The target is an AraC effector-binding domain-containing protein from Kurthia.

Target sequence: MQTRVQEVKDFVISGLKIHECKTDDISEQWEELAEVLEDYDVQHDVLYGVFVDLTDDGIRYLAGIKEDYMPEDVPTESVSIASGKYLVGELSSINDLEKAFRELSSHQDYIHRPGISFEKYKGKALDQIEVWVPIE

Starting minibinder sequence: SEEEVAEELLEEAFEQMRELRRRMEEEGAGGLSPIEIIASISIVFVYIYLAIWRYRRRRREEQ

In silico complex, binder last:
């Protein structure tokens, strides 16, 4: 897995509904988002998965797209991604997932900053996969 | 508690990672839709988020 540091200008991600999720709920969010995007023929090329925070009931999670691409008549909830530095992990294959976990969760060269982490899925096949973690 | 929720999510994420690997070995990526692959990867990334969350918590407690 390759990593890089990148600064982000703040932006907004819109999805259907932020709620506390366990693993089955995350799958359902993605399936619901995909159905809406297909039904409205939404022109998008990047999908985002957002880890908002952890509560006693689960991870508050949102599957979404940049708000500018979301049709106005879809009921949505939104999350703002703060400007700042992010440690970005680039996955070249699914086999990299365990390595990504080890490298990103215990990376001693960077101080993790409080804030929202997110996934980014790019490309025509949505096979360019990144995880973004806020750092100082 | 957040710790109990985090442990439960970690166990579920490990199980999902093993299941994804098994399916990829048996069926190859062509047997899954892009959204199914994304959902499975998102579930594995829960583990990364929780590891970072626990790291930050331990730093606060050591002050």
């Amino acid at each position: 897995m390759q990593t890089r540091v990148q600064e982000v200008k703040d932006f907004v991600i819109s999805g259907l509904k932020i709620h506390e999720c366990k693993t089955d709920d995350i799958s359902e969010q993605w399936e619901e988002l995909a159905e809406v995007l297909e039904d409205y023929d939404v022109q998008h090329d990047v999908l985002y998965g957002v880890f908002v925070d952890l509560t006693d009931d689960g991870i508050r999670y949102l599957a979404g797209i940049k708000e500018d691409y979301m049709p106005e008549d879809v009921p949505t909830e939104s999350v703002s991604i703060a400007s700042g530095k992010y440690l970005v992990g680039e996955l070249s294959s699914i086999n990299d997932l365990e390595k990504a976990f080890r490298e990103l969760s215990s990376h001693q060269d960077y101080i993790h900053r409080p804030g929202i982490s997110f996934e980014k899925y790019k490309g025509k096949a949505l096979d360019q996969i990144e995880v973004w973690v806020p750092i100082e | 508690s957040e710790e109990e929720v985090a442990e439960e999510l970690l166990e579920e994420a490990f199980e999902q990672m093993r299941e994804l690997r098994r399916r990829m070995e048996e069926e190859g990526a062509g047997g899954l839709s892009p959204i199914e692959i994304i959902a499975s990867i998102s579930i594995v990334f829960v583990y990364i988020y929780l590891a970072i969350w626990r790291y930050r918590r331990r730093r606060r407690e050591e002050q």

All structures and binding changes here are computed predictions, not measurements.

Is changing the binder's isoleucine 35 to valine and serine 42 to tryptophan good or bad for binding? Very bad, by prediction, so the starting design remains the baseline for comparison. In the binder's second helix, Ile35 rests against target Trp30, Glu31 and Ala34, while Ser42 hydrogen-bonds to target Trp30, Tyr61, Glu119 and Tyr121. The mutant cannot be placed reliably, perhaps because tryptophan overfills that polar pocket.

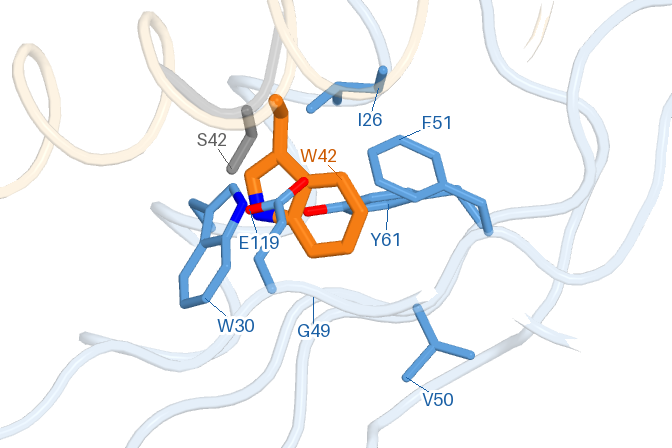
Serine 42 (gray) to tryptophan (orange) is overlaid on the earlier pose, with target residues including Trp30, Tyr61 and Glu119 in blue. Each close-up shows one of several predicted models, with close polar atoms joined by dashes; the text goes by what most predictions agree on, which may be fewer bonds.

What would you expect from changing serine 1 to lysine and phenylalanine 45 to tryptophan? Expect roughly unchanged binding; the baseline stays. Ser1 only grazes target Asp56, and lysine finds no lasting partner. The larger ring at 45 keeps target Phe51, Leu97, Glu119 and Val131 but trades Leu91 and Ile129 for Ala100 and Leu104. This mostly hydrophobic pocket seems to accept either aromatic.

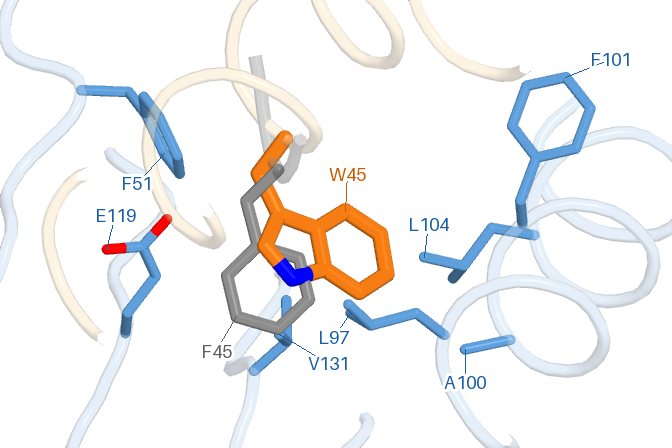
Phenylalanine 45 to tryptophan is shown among target Phe51, Leu97, Ala100 and Leu104.

Would a mutant with isoleucine 38 to valine and valine 44 to tryptophan beat the baseline? Probably not; they are predicted to be even, and neither substitution is kept. Val38 reaches target Trp30, Tyr121 and Leu126 just as isoleucine does. Trp44 keeps target Leu97 and adds Glu98, but binder Met17, Leu20 and Ile43 lose contacts, possibly offsetting the gain.

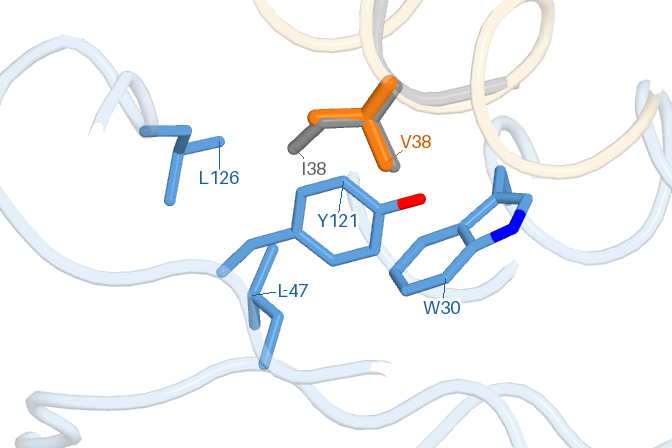
Isoleucine 38 to valine is shown beside target Trp30, Tyr121 and Leu126.

Is binding up, down or flat after alanine 51 to lysine and arginine 56 to leucine? Far down, as modelled, and both are discarded. In the baseline, Ala51 lies against target Phe101 and Arg56 against target His112; the mutant has no dependable pose. A long, charged lysine may suit the aromatic surface poorly, though losing the arginine could also matter.

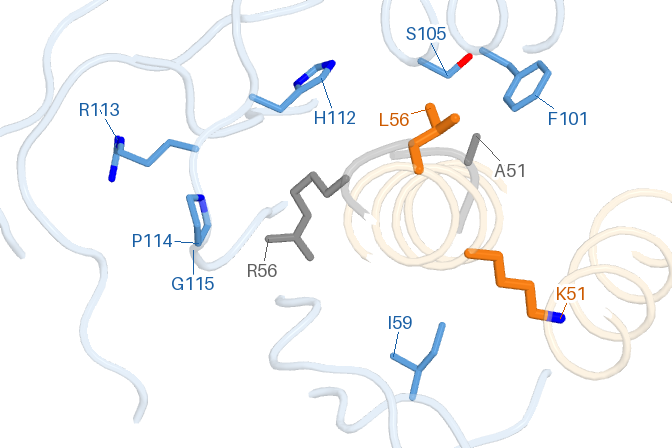
Alanine 51 to lysine and arginine 56 to leucine are overlaid on the earlier pose near target Phe101 and His112.

Is it true that tyrosine 55 to isoleucine with arginine 57 to lysine would impair recognition? No, predicted recognition improves, and this mutant becomes the baseline. Ile55 gives up the tyrosine's contact with target His112, while binder Arg56 gains a hydrogen bond to that histidine. Lys57 forms a salt bridge with target Asp56, where arginine had no stable partner. These polar links plausibly explain the gain.

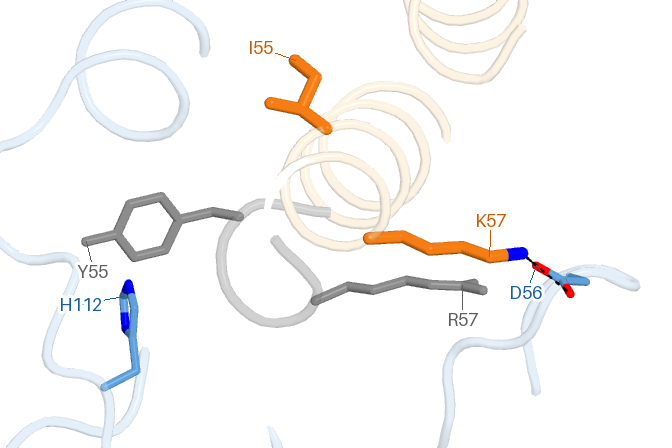
Tyrosine 55 to isoleucine and arginine 57 to lysine appear with target Asp56 and His112.

Are methionine 17 to leucine and tryptophan 53 to tyrosine good or bad for binding? Good, the prediction says, and both join the baseline. On the first helix, Leu17 keeps target Leu97 and Glu98 and adds Ile94. Tyr53 covers target Leu54, Thr55 and Asp56 as tryptophan did, but also hydrogen-bonds to the aspartate's side chain and backbone. A ring bearing a hydroxyl seems suited to this partly polar edge, although either substitution could be responsible.

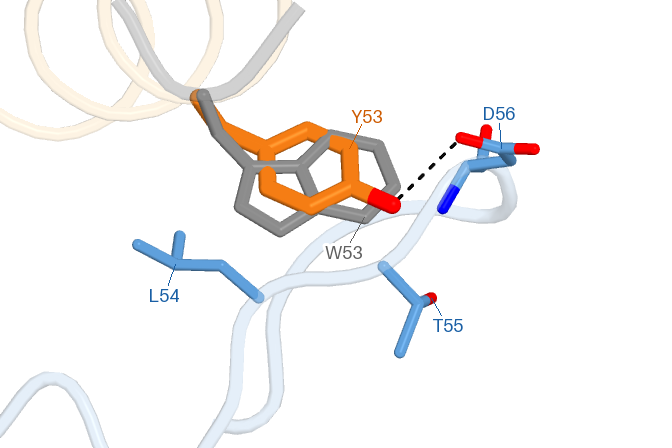
Tryptophan 53 to tyrosine is shown against target Leu54, Thr55 and Asp56.

What should happen with leucine 10 to isoleucine and arginine 56 to histidine? Expect weaker binding, leaving the baseline in place. Leu10 leans on target Phe101, whereas isoleucine merely brushes target Ser105. His56 touches target Ile111 and His112, but hydrogen-bonds to the backbone of His112 instead of its side chain. Either the lost packing or the shifted bond may be the cost.

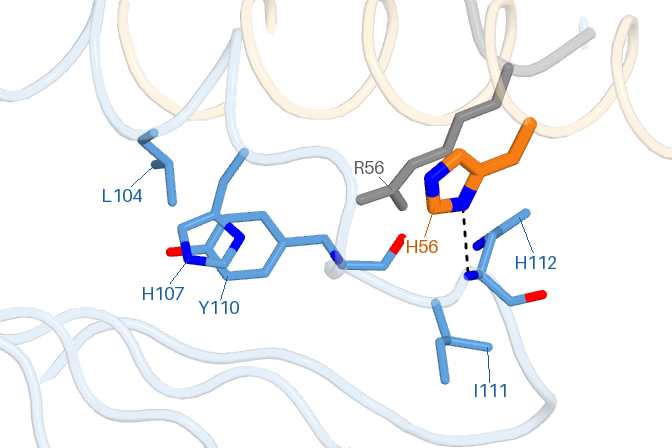
Arginine 56 to histidine appears near target His107, Ile111 and His112.

If built, would a mutant with arginine 56 to serine and arginine 59 to glutamine outdo the baseline? Probably not; it is predicted to fall short and is dropped. Arg56 hydrogen-bonds to target His112, and Arg59 to target His107 and the backbone of Ser105. Neither replacement holds a contact, suggesting that this region calls for arginine's reach.

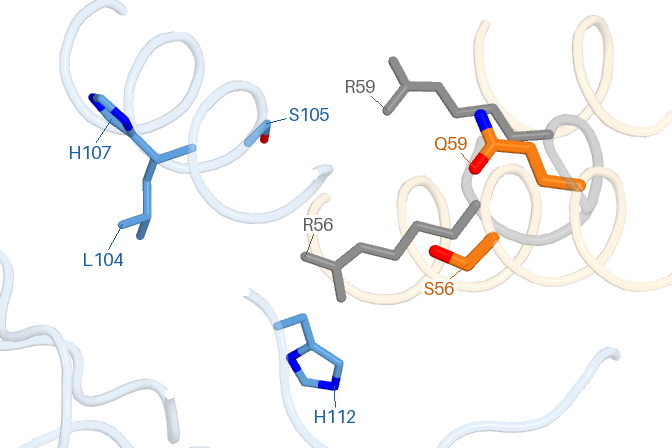
Arginine 56 to serine and arginine 59 to glutamine are shown with target Ser105, His107 and His112.

Does binding rise, fall or hold after arginine 21 to glutamate and proline 34 to asparagine? Predicted binding falls, so the baseline stands. Glu21 still touches target Ile94 but loses the hydrogen bond to Asn95, and its charge may be unwelcome near target Glu98. Asn34 exchanges proline's contact with target Leu126 for packing and a backbone hydrogen bond at Ala125.

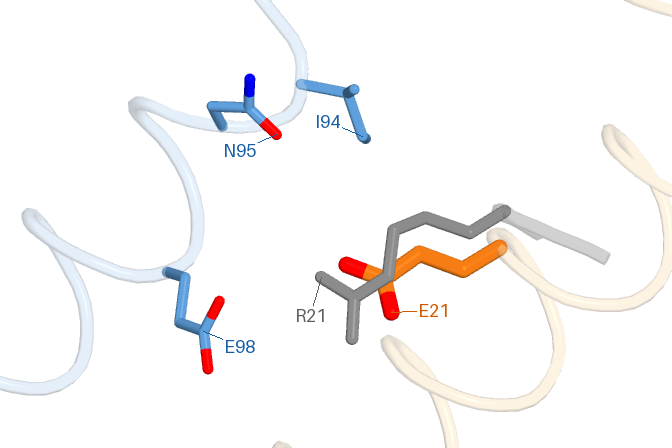
Arginine 21 to glutamate appears beside target Ile94, Asn95 and Glu98.

True or false: phenylalanine 14 to asparagine with isoleucine 41 to phenylalanine would impair recognition? True, and severely so in the prediction; neither is retained. In the baseline, Phe14 meets target Glu98, and Ile41 nestles among target Ile94, Leu97 and Tyr121. A rigid ring may crowd that recess, but without a credible pose for the mutant, the cause is uncertain.

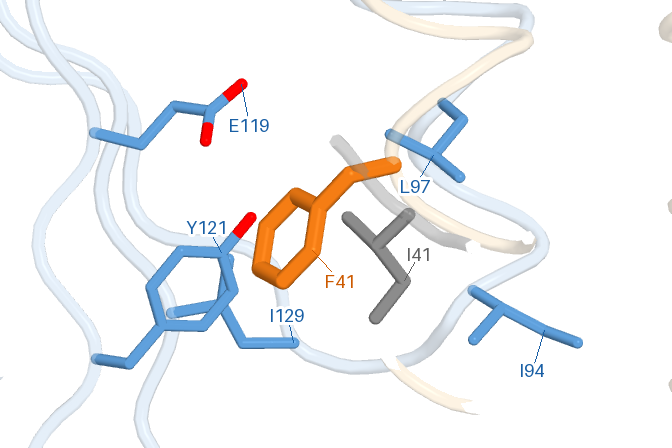
Isoleucine 41 to phenylalanine is overlaid on the earlier pose among target Ile94, Leu97 and Tyr121.

Is arginine 21 to glutamate with tyrosine 53 to lysine good or bad for binding? Very bad, as computed: no convincing complex forms, and the baseline is unchanged. The mutant removes both the arginine that bonds to target Asn95 and the ring spanning target Leu54 to Asp56. The earlier Glu21 mutant suffers less, which suggests that lysine cannot stand in for Tyr53, even beside an aspartate.

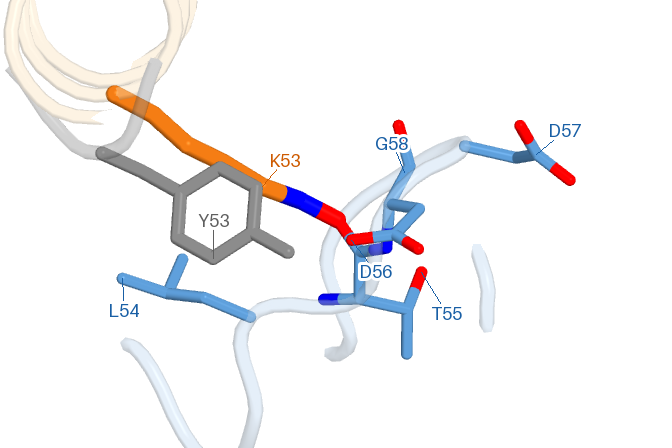
Tyrosine 53 to lysine is shown with target Leu54, Thr55 and Asp56.

What would you expect of isoleucine 43 to tyrosine with arginine 56 to histidine? Expect weaker binding, so neither carries forward. Ile43 contacts target Thr23 and Ile26, but tyrosine keeps only Thr23. His56 still touches target His112, yet its hydrogen bond moves to the backbone of target Gln108. Both His56 mutants thus lose the bond to the His112 side chain, a possible shared cause.

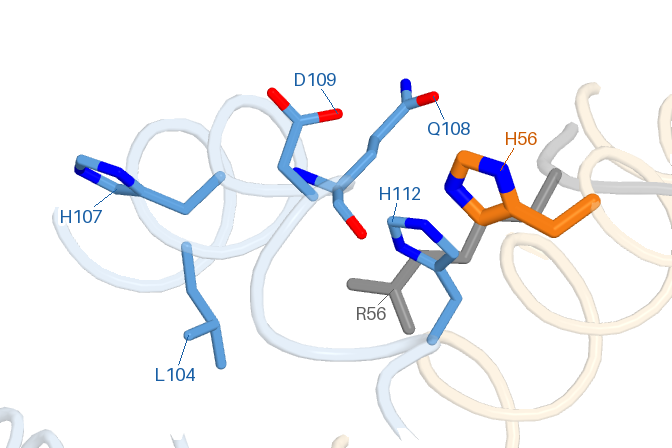
Arginine 56 to histidine appears near target Gln108 and His112.

Would a binder with serine 42 to tryptophan and tyrosine 47 to asparagine beat the baseline? Probably not; it is predicted to fall far short, with no trustworthy placement, and is set aside. It gives up Ser42's hydrogen-bonding hydroxyl and the Tyr47 ring that lies on target Thr23. Both Trp42 mutants fare alike, pointing to excess bulk there, though neither isolates it.

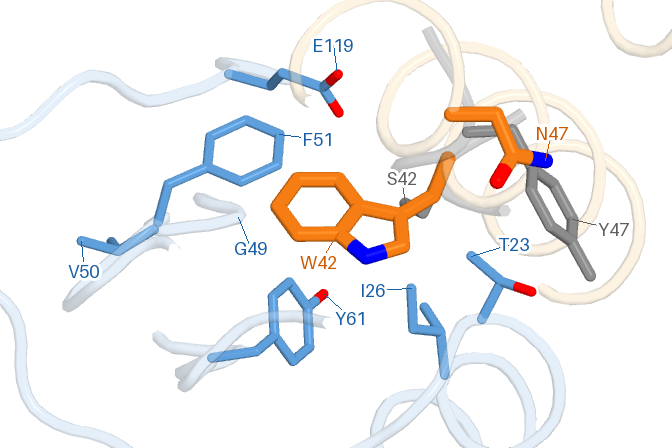
Serine 42 to tryptophan and tyrosine 47 to asparagine are shown with target Thr23, Tyr61 and Glu119.

Up, down or flat: where does binding go with phenylalanine 14 to leucine and serine 42 to alanine? Down, by prediction, and the baseline holds. Leu14 only skims target Glu98, which phenylalanine rests against. Ala42 fits the serine's pocket but has no hydroxyl to bond with target Trp30, Tyr61, Glu119 and Tyr121. Small size alone is apparently not enough here.

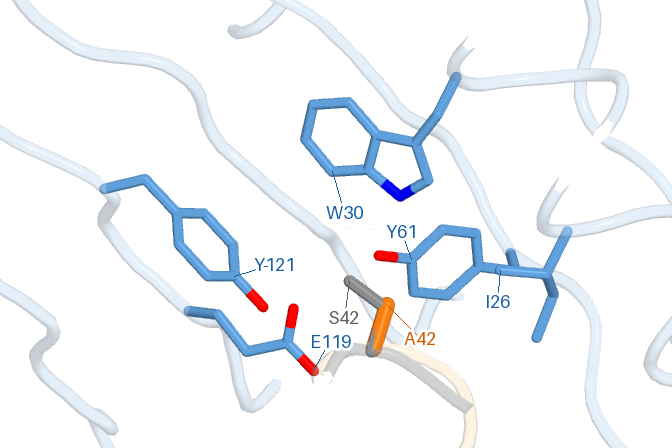
Serine 42 to alanine appears among target Trp30, Tyr61, Glu119 and Tyr121.

Is it true that phenylalanine 45 to alanine with isoleucine 48 to leucine would impair recognition? Yes, modelled recognition suffers, and the pair is left behind. Ala45 retains target Phe51 but no longer reaches Leu91, Leu97, Glu119 or Val131. Leu48 touches target Phe101 as isoleucine does, so the emptied pocket is the likelier cause.

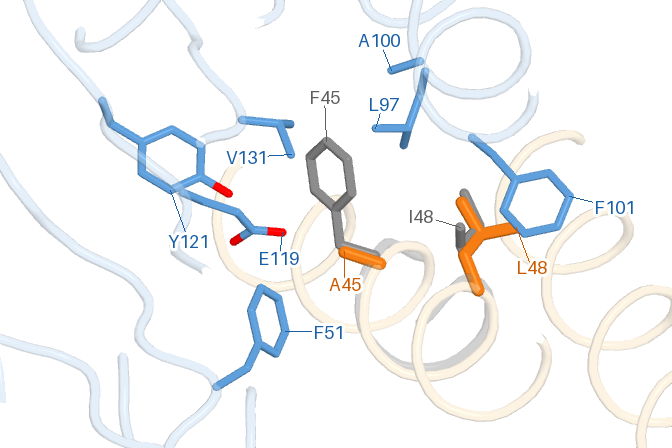
Phenylalanine 45 to alanine and isoleucine 48 to leucine are shown with target Phe51, Leu97 and Phe101.

Are tyrosine 49 to methionine and arginine 60 to glutamate good or bad for binding? Good, according to the prediction, and the baseline takes both. Met49 keeps target Phe51 and Leu54 while shedding the tyrosine's contacts with Ser117, Val131 and Val133. Neither residue at 60 engages the target consistently. Flexible methionine may fit more comfortably, but the contacts do not explain the gain.

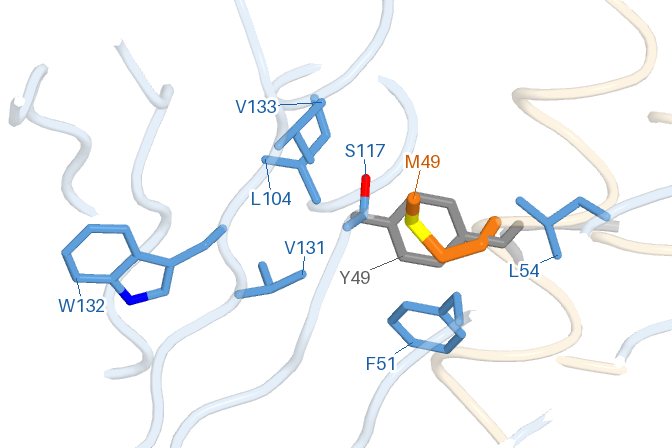
Tyrosine 49 to methionine appears near target Phe51, Leu54, Val131 and Val133.

This last mutant is the best overall, predicted to bind far better than the start. It carries Leu17, Met49, Tyr53, Ile55, Lys57 and Glu60.

Final sequence: SEEEVAEELLEEAFEQLRELRRRMEEEGAGGLSPIEIIASISIVFVYIMLAIYRIRKRREEEQ

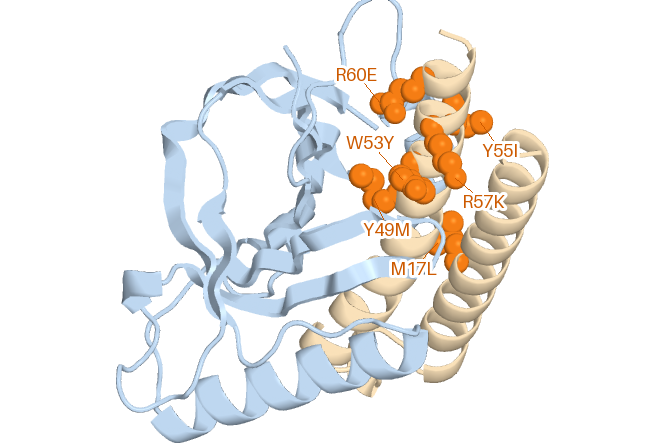
The final complex shows the target in pale blue and the binder in pale orange, with side chains that differ from the start as orange spheres.

The predictions favor a binder whose second helix lays hydrophobic side chains around a small hydrogen-bonding serine at 42. They favor an aromatic at 45, either phenylalanine or tryptophan, and branched aliphatic residues at 38, 41 and 43, with Leu10, Leu17 and Arg21 supporting from the first helix. Farther along, they favor methionine at 49, Tyr53 and Lys57 facing target Asp56, and a long arginine at 56 reaching target His112.

Because the substitutions come in pairs, each preference is an inference. With that caution, the predictions argue against bulky rings at binder positions 41 to 43, losing the hydroxyl at 42, shrinking 45, placing lysine at 51 or 53, reversing the charge at 21, and shortening Arg56.